# Shaping an antibody against a Streptomyces VapB antitoxin

This site asks an antibody to cover a largely helical surface on which hydrophobic side chains, small residues and polar groups lie side by side, with a pair of glutamates at one end. Burying the greasy parts can pay, but a polar group buried along with them needs a partner to replace its water. The target is a VapB family antitoxin from a Streptomyces type II toxin-antitoxin system.

Target sequence: MRKPPPPGKGLSVRMDAELYDDLTVMMSTGITASDAVKHAVSLVAQMYSGAWEEGLVPEGEQPRIDSFNASRYDT

Starting antibody Fv: VH: QVQLVESGGGLVKPGGSLRLSCAASGFIFSFRYMSWVRQAPGKGLEWVGRIKNKLYNYTTDYAAPVKGRFTFSRDDSKNTLYLQMSSLKTEDTALYYCTTSTAFRFRGGPGRYYWGQGTLVTVSS VL: DIQMTQSPSSLSASVGDRVTITCRASQSISNELNWYQQKPGKAPKFLIYAASRLAGGVPSRFRGSGSGTDFTLTISSLQPEDFATYYCQQTYSPPFTFGQGTKVEIK

Modelled complex:
């Protein structure tokens, strides 16, 4: 099993047009590109972990997101 | 496997302050919401409040009797939840439980709750 | 705040009995209702979430049902280890209030 870089080390990805557009949308909320990436990865990782715990798909299998609800942070 | 261990309880006079801790292990702490629930001696369970995780900006919700007097915080690097209590009253006397749930709702709820053993707070003259 | 009302407050039953405990919410909470079991001197044990889904390791004699405002916990054949106090909790909106509890005692 491959592992991510250890804490304190960087991670690099080549910027393509889709990633640029994605980050532009997220950065319009006033966050950095780095924070946008961390936020998006954390969101998806927590969804994977929860779906496995609930038995929706086997552990290690990527679940499909069929729907979600969104709200203001202050509610 | 999942463990939640509360500490910091004790005897304190009315008007005093106390800080409780909850040390967590056996799960990814940063993925979870954390809560405090209390139980006065011989009484039922009372929800005290909840702190969300970093994904949701650590926002908090408190029960009305403790709002303005209790402050939740967490240190994800130490897998620890904190409860800072101030302006303590005799009615705050209770066993304080640490609990946790998923950040996401699956099948109509925040999912499974795990509980610690509690730490006793006694507020008495 | 959403008030949760359990009934009865206590009941006496024998091993083998079918036991039903009810929980009523002051407004609709969809299916966002947990049940807990607590024995004296112990932390609450998580039994049921989402009104009807059994937590891991919970025996199949426990059954939860209901939605909206009216919910039930049924024990189909009471066992000696089931004598305890049972609590419901709504998880729909904060504050996530509990019912006052139902004590199940030996007859």
């Amino acid at each position: 099993m491959r592992k991510p870089p250890p804490p304190g080390k960087g991670l690099s990805v080549r910027m393509d047009a889709e990633l640029y557009d994605d980050l532009t949308v997220m950065m319009s909320t006033g966050i950095t590109a780095s924070d946008a990436v961390k936020h998006a990865v954390s969101l998806v990782a927590q969804m994977y972990s929860g779906a496995w715990e609930e038995g929706l798909v086997p552990e290690g299998e990527q679940p499909r997101i069929d729907s979600f609800n969104a709200s203001r942070y202050d509610t | 496997q999942v463990q939640l261990v509360e500490s910091g309880g004790g005897l304190v006079k009315p008007g005093g302050s106390l800080r409780l801790s909850c040390a967590a292990s056996g799960f990814i702490f940063s993925f979870r919401y954390m809560s405090w629930v209390r139980q006065a001696p011989g009484k039922g369970l009372e929800w005290v409040g909840r702190i969300k995780n970093k994904l949701y900006n650590y926002t908090t919700d408190y029960a009305a009797p403790v709002k303005g007097r209790f402050t939740f915080s967490r240190d994800d690097s130490k897998n620890t939840l904190y409860l800072q209590m101030s302006s303590l009253k005799t009615e705050d006397t209770a066993l304080y439980y640490c609990t946790t749930s998923t950040a996401f709702r699956f099948r109509g709820g925040p999912g499974r709750y795990y509980w610690g053993q509690g730490t006793l707070v006694t507020v008495s003259s | 705040d959403i008030q949760m009302t359990q009934s009865p407050s206590s009941l006496s039953a024998s091993v083998g009995d079918r036991v039903t405990i009810t929980c009523r919410a002051s407004q609709s909470i969809s299916n966002e209702l947990n049940w807990y079991q607590q024995k004296p001197g112990k932390a609450p044990k998580f039994l049921i979430y989402a009104a009807s889904r059994l937590a891991g390791g919970v025996p199949s004699r426990f059954r939860g049902s209901g939605s909206g405002t009216d919910f039930t916990l049924t024990i189909s054949s009471l066992q000696p280890e089931d004598f305890a106090t049972y609590y419901c909790q709504q998880t729909y909106s904060p504050p996530f209030t509990f019912g006052q509890g139902t004590k199940v005692e030996i007859k």

All structures and outcomes here come from computation, not experiment. Numbering runs sequentially along each chain. Antibody residues are labelled VH or VL, and all others belong to the target.

In the starting model, VH CDR-H1 lies against Ala45, Gln46 and Ser49, CDR-H2 reaches His39, Leu43, Gln46 and Tyr73, and CDR-H3 covers the stretch from Leu43 to Leu56. VH Arg32 forms a salt bridge with Glu53, and VL Tyr49 hydrogen-bonds to Glu54. Each round modifies the best design so far, the baseline, and is compared with it.

## Round 1: VH F31Y + L55E

With VH F31Y + L55E, predicted binding goes down against the baseline. VH Phe31 normally rests on Ala45, Gln46 and Ser49, while VH Leu55 sits against His39 and Leu43 and makes a backbone hydrogen bond to Tyr73. The variant cannot be placed reliably. A carboxylate beside Leu43 could be costly, but this pair cannot separate the two substitutions.

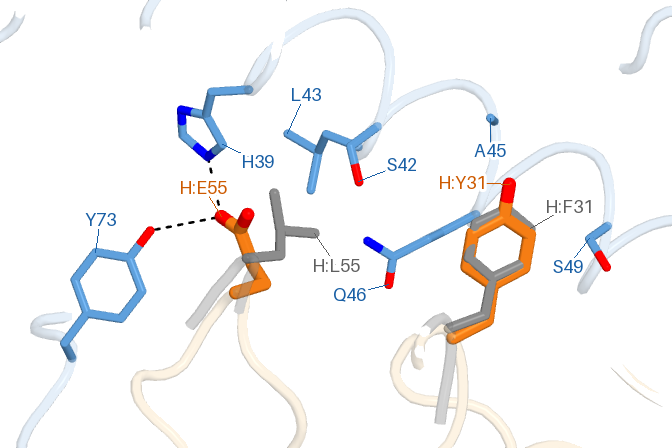
VH L55E and F31Y near His39, Leu43, Gln46 and Tyr73, with old side chains gray, new ones orange and target residues blue. In every panel, a dashed line is a polar contact in that particular model; the text counts only contacts that most of the models share.

## Round 2: VH T102R

Taken alone, VH T102R is predicted to bind more tightly than the baseline. The threonine, in CDR-H3, only grazes Glu53, whereas arginine lies along Glu53 and Glu54 and forms salt bridges with both. VL Arg53 also pairs with Glu54. These charge pairs presumably outweigh the loss of VH Arg107's contact with Leu56 and VH Tyr114's hydrogen bond to Glu53. This becomes the baseline.

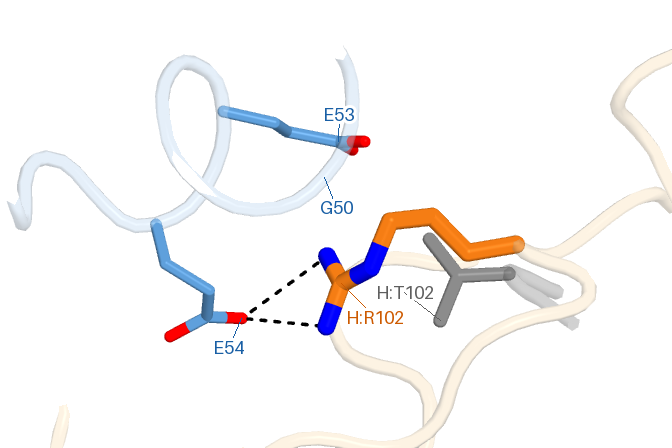
VH T102R beside Gly50, Glu53 and Glu54.

## Round 3: VH F31Y

For VH F31Y, the computed call is about neutral. Tyrosine keeps the contacts with Gln46 and Ser49, gives up Ala45 and gains no hydrogen bond. Its tolerance here makes VH L55E the likelier culprit in round 1, although the baseline has since changed. VH Phe31 stays.

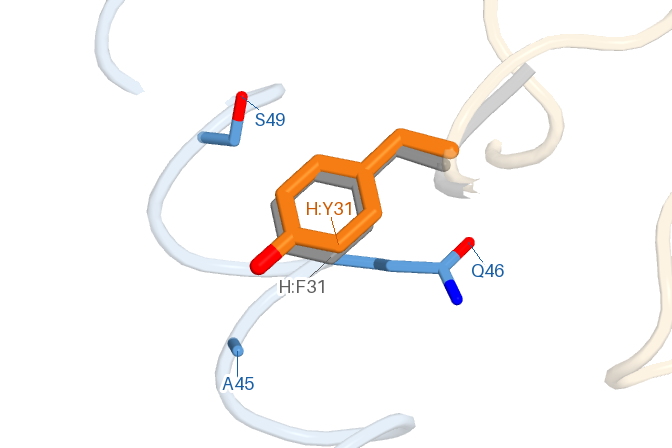
VH F31Y against Ala45, Gln46 and Ser49.

## Round 4: VH N53Y + VL Y49F

According to the prediction, VH N53Y + VL Y49F binds far worse than the baseline, and no convincing complex emerges. VH Asn53 hydrogen-bonds to Gln46, a geometry that a bulky tyrosine is unlikely to reproduce. VL Tyr49, in the framework, only brushes Glu54 in this baseline, so I suspect the VH substitution more, though neither is isolated.

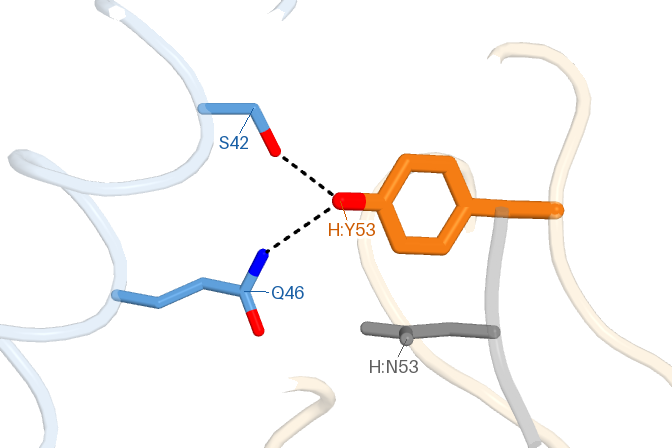
VH N53Y next to Ser42 and Gln46.

## Round 5: VH Y56I + N57G + R102K + F104A

For VH Y56I + N57G + R102K + F104A, the modelled interface binds far worse and has no dependable geometry. In the baseline, VH Tyr56 and Asn57 lean on Tyr73, VH Arg102 pairs with the glutamates, and VH Phe104 covers Leu43, Gln46 and Met47. Lysine keeps the charge, but every replacement is smaller, so contact is probably lost in several places at once.

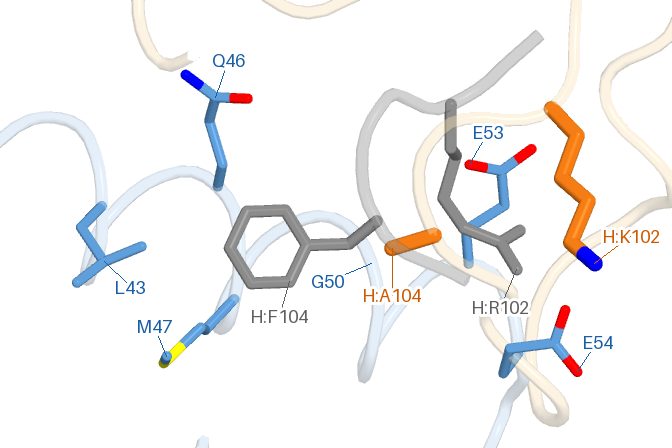
VH F104A and R102K laid onto the earlier design's pose, near Leu43, Gln46, Met47, Glu53 and Glu54.

## Round 6: VH N57Q

With VH N57Q, predicted binding remains essentially unchanged. Glutamine leans on Tyr73 as asparagine does, so the extra methylene appears to add nothing useful. The baseline stands.

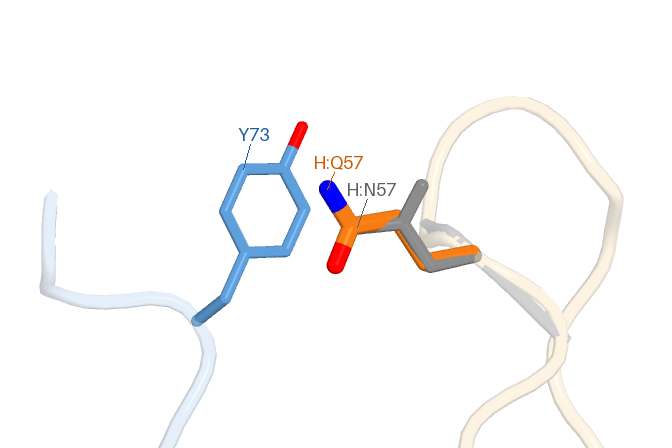
VH N57Q beside Tyr73.

## Round 7: VH F31P

VH F31P sends predicted binding far down, leaving the antibody without a credible position on the target. Proline removes the aromatic ring that covers Ala45, Gln46 and Ser49, and it also constrains the CDR-H1 backbone. Either could explain why it fares poorly where tyrosine is tolerated.

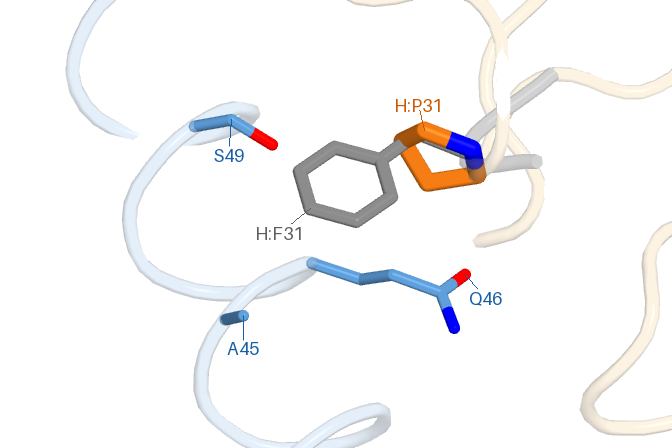
VH F31P facing Ala45, Gln46 and Ser49.

## Round 8: VH F106Y

The VH F106Y variant is expected to bind about as tightly as the baseline. Both rings contact Gly50, Ala51, Glu54 and Leu56. The new hydroxyl hydrogen-bonds to the Met47 backbone, and VL Tyr49 settles against Glu54. Perhaps that bond only repays the cost of desolvating the hydroxyl. The substitution is not kept.

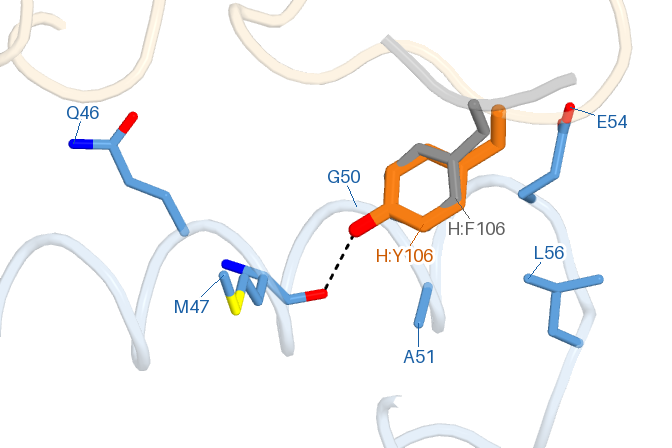
VH F106Y among Met47, Gly50, Ala51, Glu54 and Leu56.

## Round 9: VH R102V + F104I

For VH R102V + F104I, the computed call is strongly unfavorable, with no trustworthy binding mode. Valine cannot replace the salt bridges from VH Arg102 to Glu53 and Glu54, and isoleucine offers a shorter, branched shape where VH Phe104 meets Leu43, Gln46 and Met47. The lost charge is a plausible cause, but both may contribute.

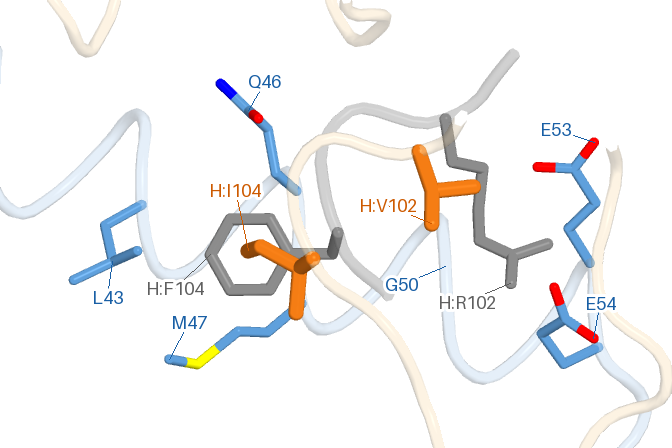
VH F104I and R102V near Leu43, Gln46, Met47, Glu53 and Glu54.

## Round 10: VH G111A

According to the prediction, VH G111A binds far worse than the baseline, and its placement becomes uncertain. The glycine makes only glancing contact with Glu54, which does not explain so large an effect. CDR-H3 may need a backbone conformation here that only glycine adopts easily, or may lack room for a methyl group.

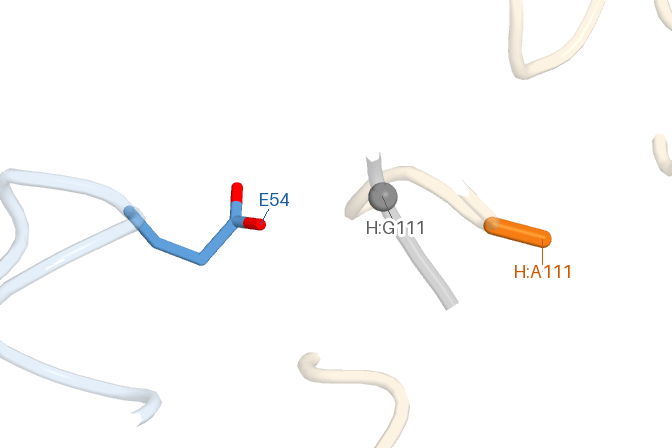
VH G111A near Glu54.

## Round 11: VH F106M

For VH F106M, the modelled interface binds better. Methionine keeps Gly50, Ala51 and Glu54 but releases Leu56, and VH Arg107 now lies against Glu54 and Leu56. VH Arg102 loses its salt bridge to Glu53, so the contacts show a trade. A flexible side chain may fit over the small helix residues more comfortably than either ring. This is the new baseline.

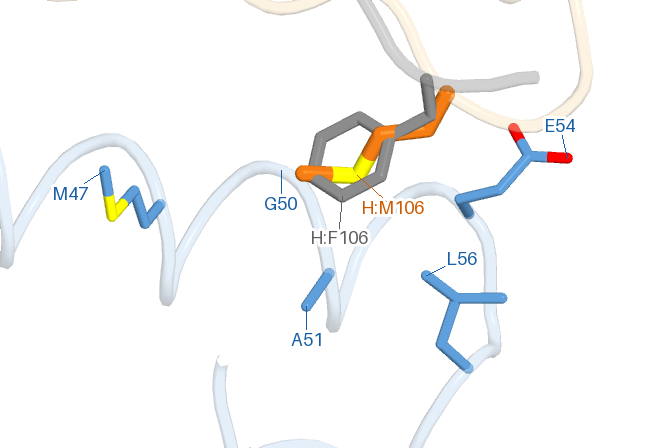
VH F106M with Met47, Gly50, Ala51, Glu54 and Leu56.

## Round 12: VH F31R + N57F

With VH F31R + N57F, predicted binding deteriorates sharply. VH Arg31 retains Gln46 but loses Ala45 and Ser49, and VH Arg107 slips off Glu54. VH Phe57 still touches Tyr73, as the asparagine did. The contacts point toward position 31, where arginine finds no salt bridge to offset the missing ring, though that remains an inference.

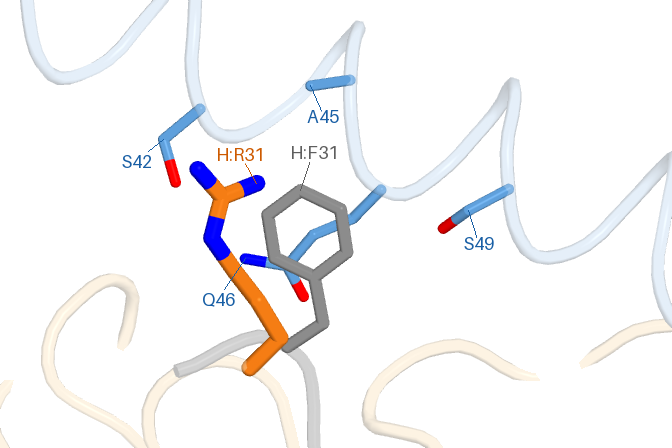
VH F31R by Ser42, Ala45, Gln46 and Ser49.

## Round 13: VH F31Y + S101T + R102N + R107K

The VH F31Y + S101T + R102N + R107K variant is predicted to bind far less tightly than the baseline. VH Tyr31 again misses Ala45, and VH position 101 has no consistent contact either way. VH Asn102 reduces the Glu54 salt bridge to a hydrogen bond, VH Lys107 leaves Glu54 and hardly reaches Leu56, and VL Arg53 loses its own bridge to Glu54.

There are gains: VH Pro110 touches Glu54, the VH Gly111 backbone hydrogen-bonds to it, and VH Arg112 bonds to the Glu53 backbone. These apparently cannot replace the charge pairing.

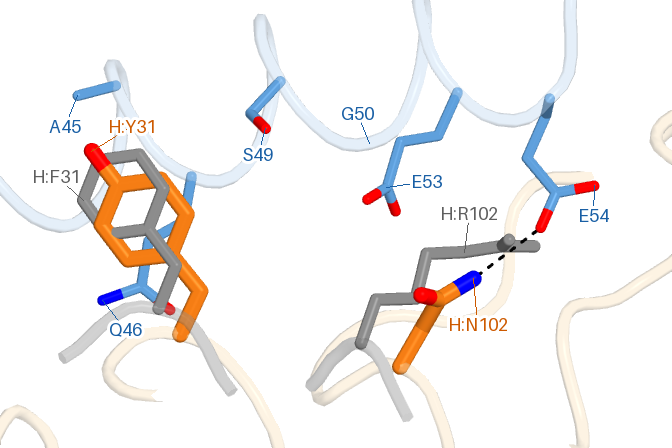
VH F31Y and R102N with Ala45, Gln46, Ser49, Glu53 and Glu54.

## Round 14: VH F104Q + R112V

For VH F104Q + R112V, the computed call is favorable. VH Phe104 contacts Leu43 and Met47 in this baseline, whereas glutamine lies against Gln46 and hydrogen-bonds to it. VH Arg112 only skims Glu53, and valine has no persistent contact. Meanwhile, VH Arg102 regains its Glu53 salt bridge and touches Gly50. The gain could come from the amide pairing, the better-seated arginine or both. The two substitutions enter the baseline together.

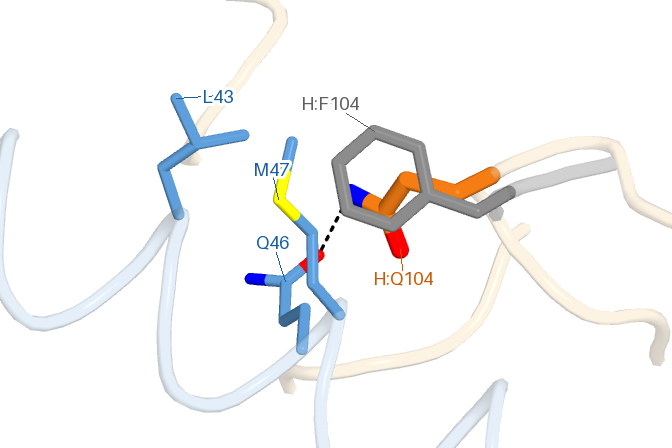
VH F104Q beside Leu43, Gln46 and Met47.

## Round 15: VH Q104S + M106I

According to the prediction, VH Q104S + M106I binds far worse, and the complex is no longer well defined. Serine is probably too short to reach Gln46 as VH Gln104 does. Branched isoleucine may fit poorly where VH Met106 stretches over Met47, Gly50, Ala51 and Glu54. Their shares of the loss are unknown.

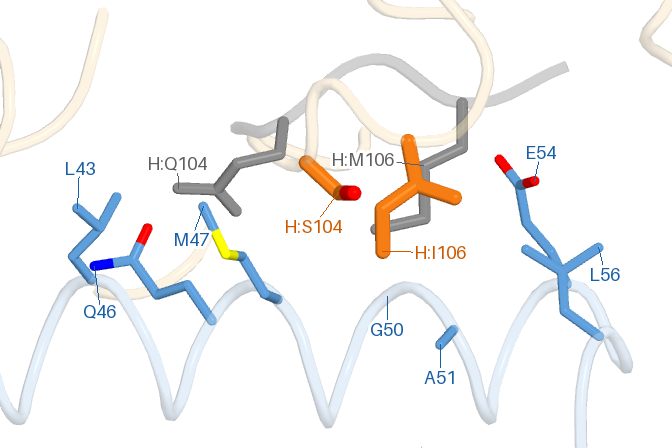
VH M106I and Q104S near Gln46, Met47, Gly50, Ala51 and Glu54.

## Round 16: VH Y33F + N57Y + P110Y + VL T91V

For VH Y33F + N57Y + P110Y + VL T91V, the modelled interface binds better. Only VH position 57 consistently touches the target, with tyrosine replacing asparagine against Tyr73. VH Arg107 also gains a hydrogen bond to the Glu54 backbone. Aromatic contact may help, or the other substitutions may adjust the loops indirectly, but the contacts do not settle this. All are carried forward.

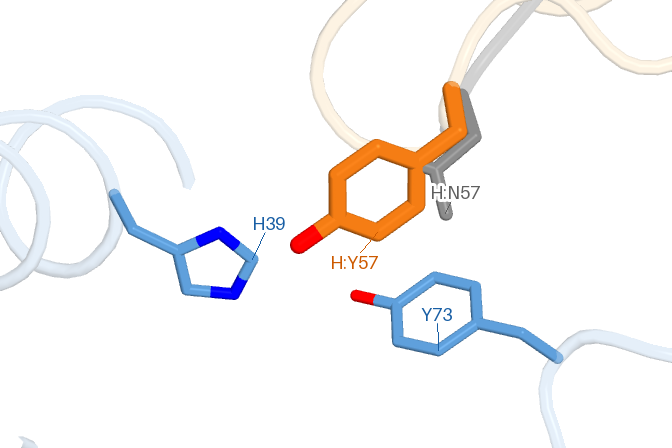
VH N57Y near His39 and Tyr73.

## The resulting design

The round 16 variant is the best overall, with a confidently modelled interface and far better predicted binding than the start. It carries VH Y33F + N57Y + T102R + F104Q + F106M + P110Y + R112V and VL T91V.

Final sequence: VH: QVQLVESGGGLVKPGGSLRLSCAASGFIFSFRFMSWVRQAPGKGLEWVGRIKNKLYYYTTDYAAPVKGRFTFSRDDSKNTLYLQMSSLKTEDTALYYCTTSRAQRMRGGYGVYYWGQGTLVTVSS VL: DIQMTQSPSSLSASVGDRVTITCRASQSISNELNWYQQKPGKAPKFLIYAASRLAGGVPSRFRGSGSGTDFTLTISSLQPEDFATYYCQQVYSPPFTFGQGTKVEIK

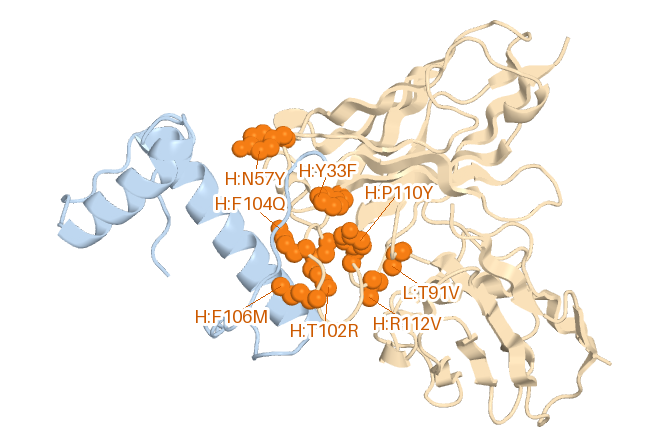
The final complex, with the target pale blue, the antibody pale orange and side chains that differ from the start as orange spheres.

## What this target wants

The predictions favor arginines around Glu53 and Glu54. VH Arg102, supported by an isolated substitution, bridges both, while VH Arg32 pairs with Glu53, VH Arg107 lies along Glu54 and Leu56, and VL Tyr49 hydrogen-bonds to Glu54. Over Met47 and Gly50, flexible methionine at VH 106 is preferred to an aromatic ring.

Gln46 appears to suit amide partners at VH 53 and 104, with phenylalanine or tyrosine alongside at VH 31. The best model also keeps VH Leu55 against His39 and Leu43, and tyrosines at VH 56 and 57 against Tyr73.

The clearest things to avoid are proline at VH 31 and even the small step from glycine to alanine at VH 111. Less certainly, because they come only in combinations, the predictions discourage charge at VH 31 or 55, bulk at VH 53, replacing VH Arg102, and short or branched side chains at VH 104 and 106.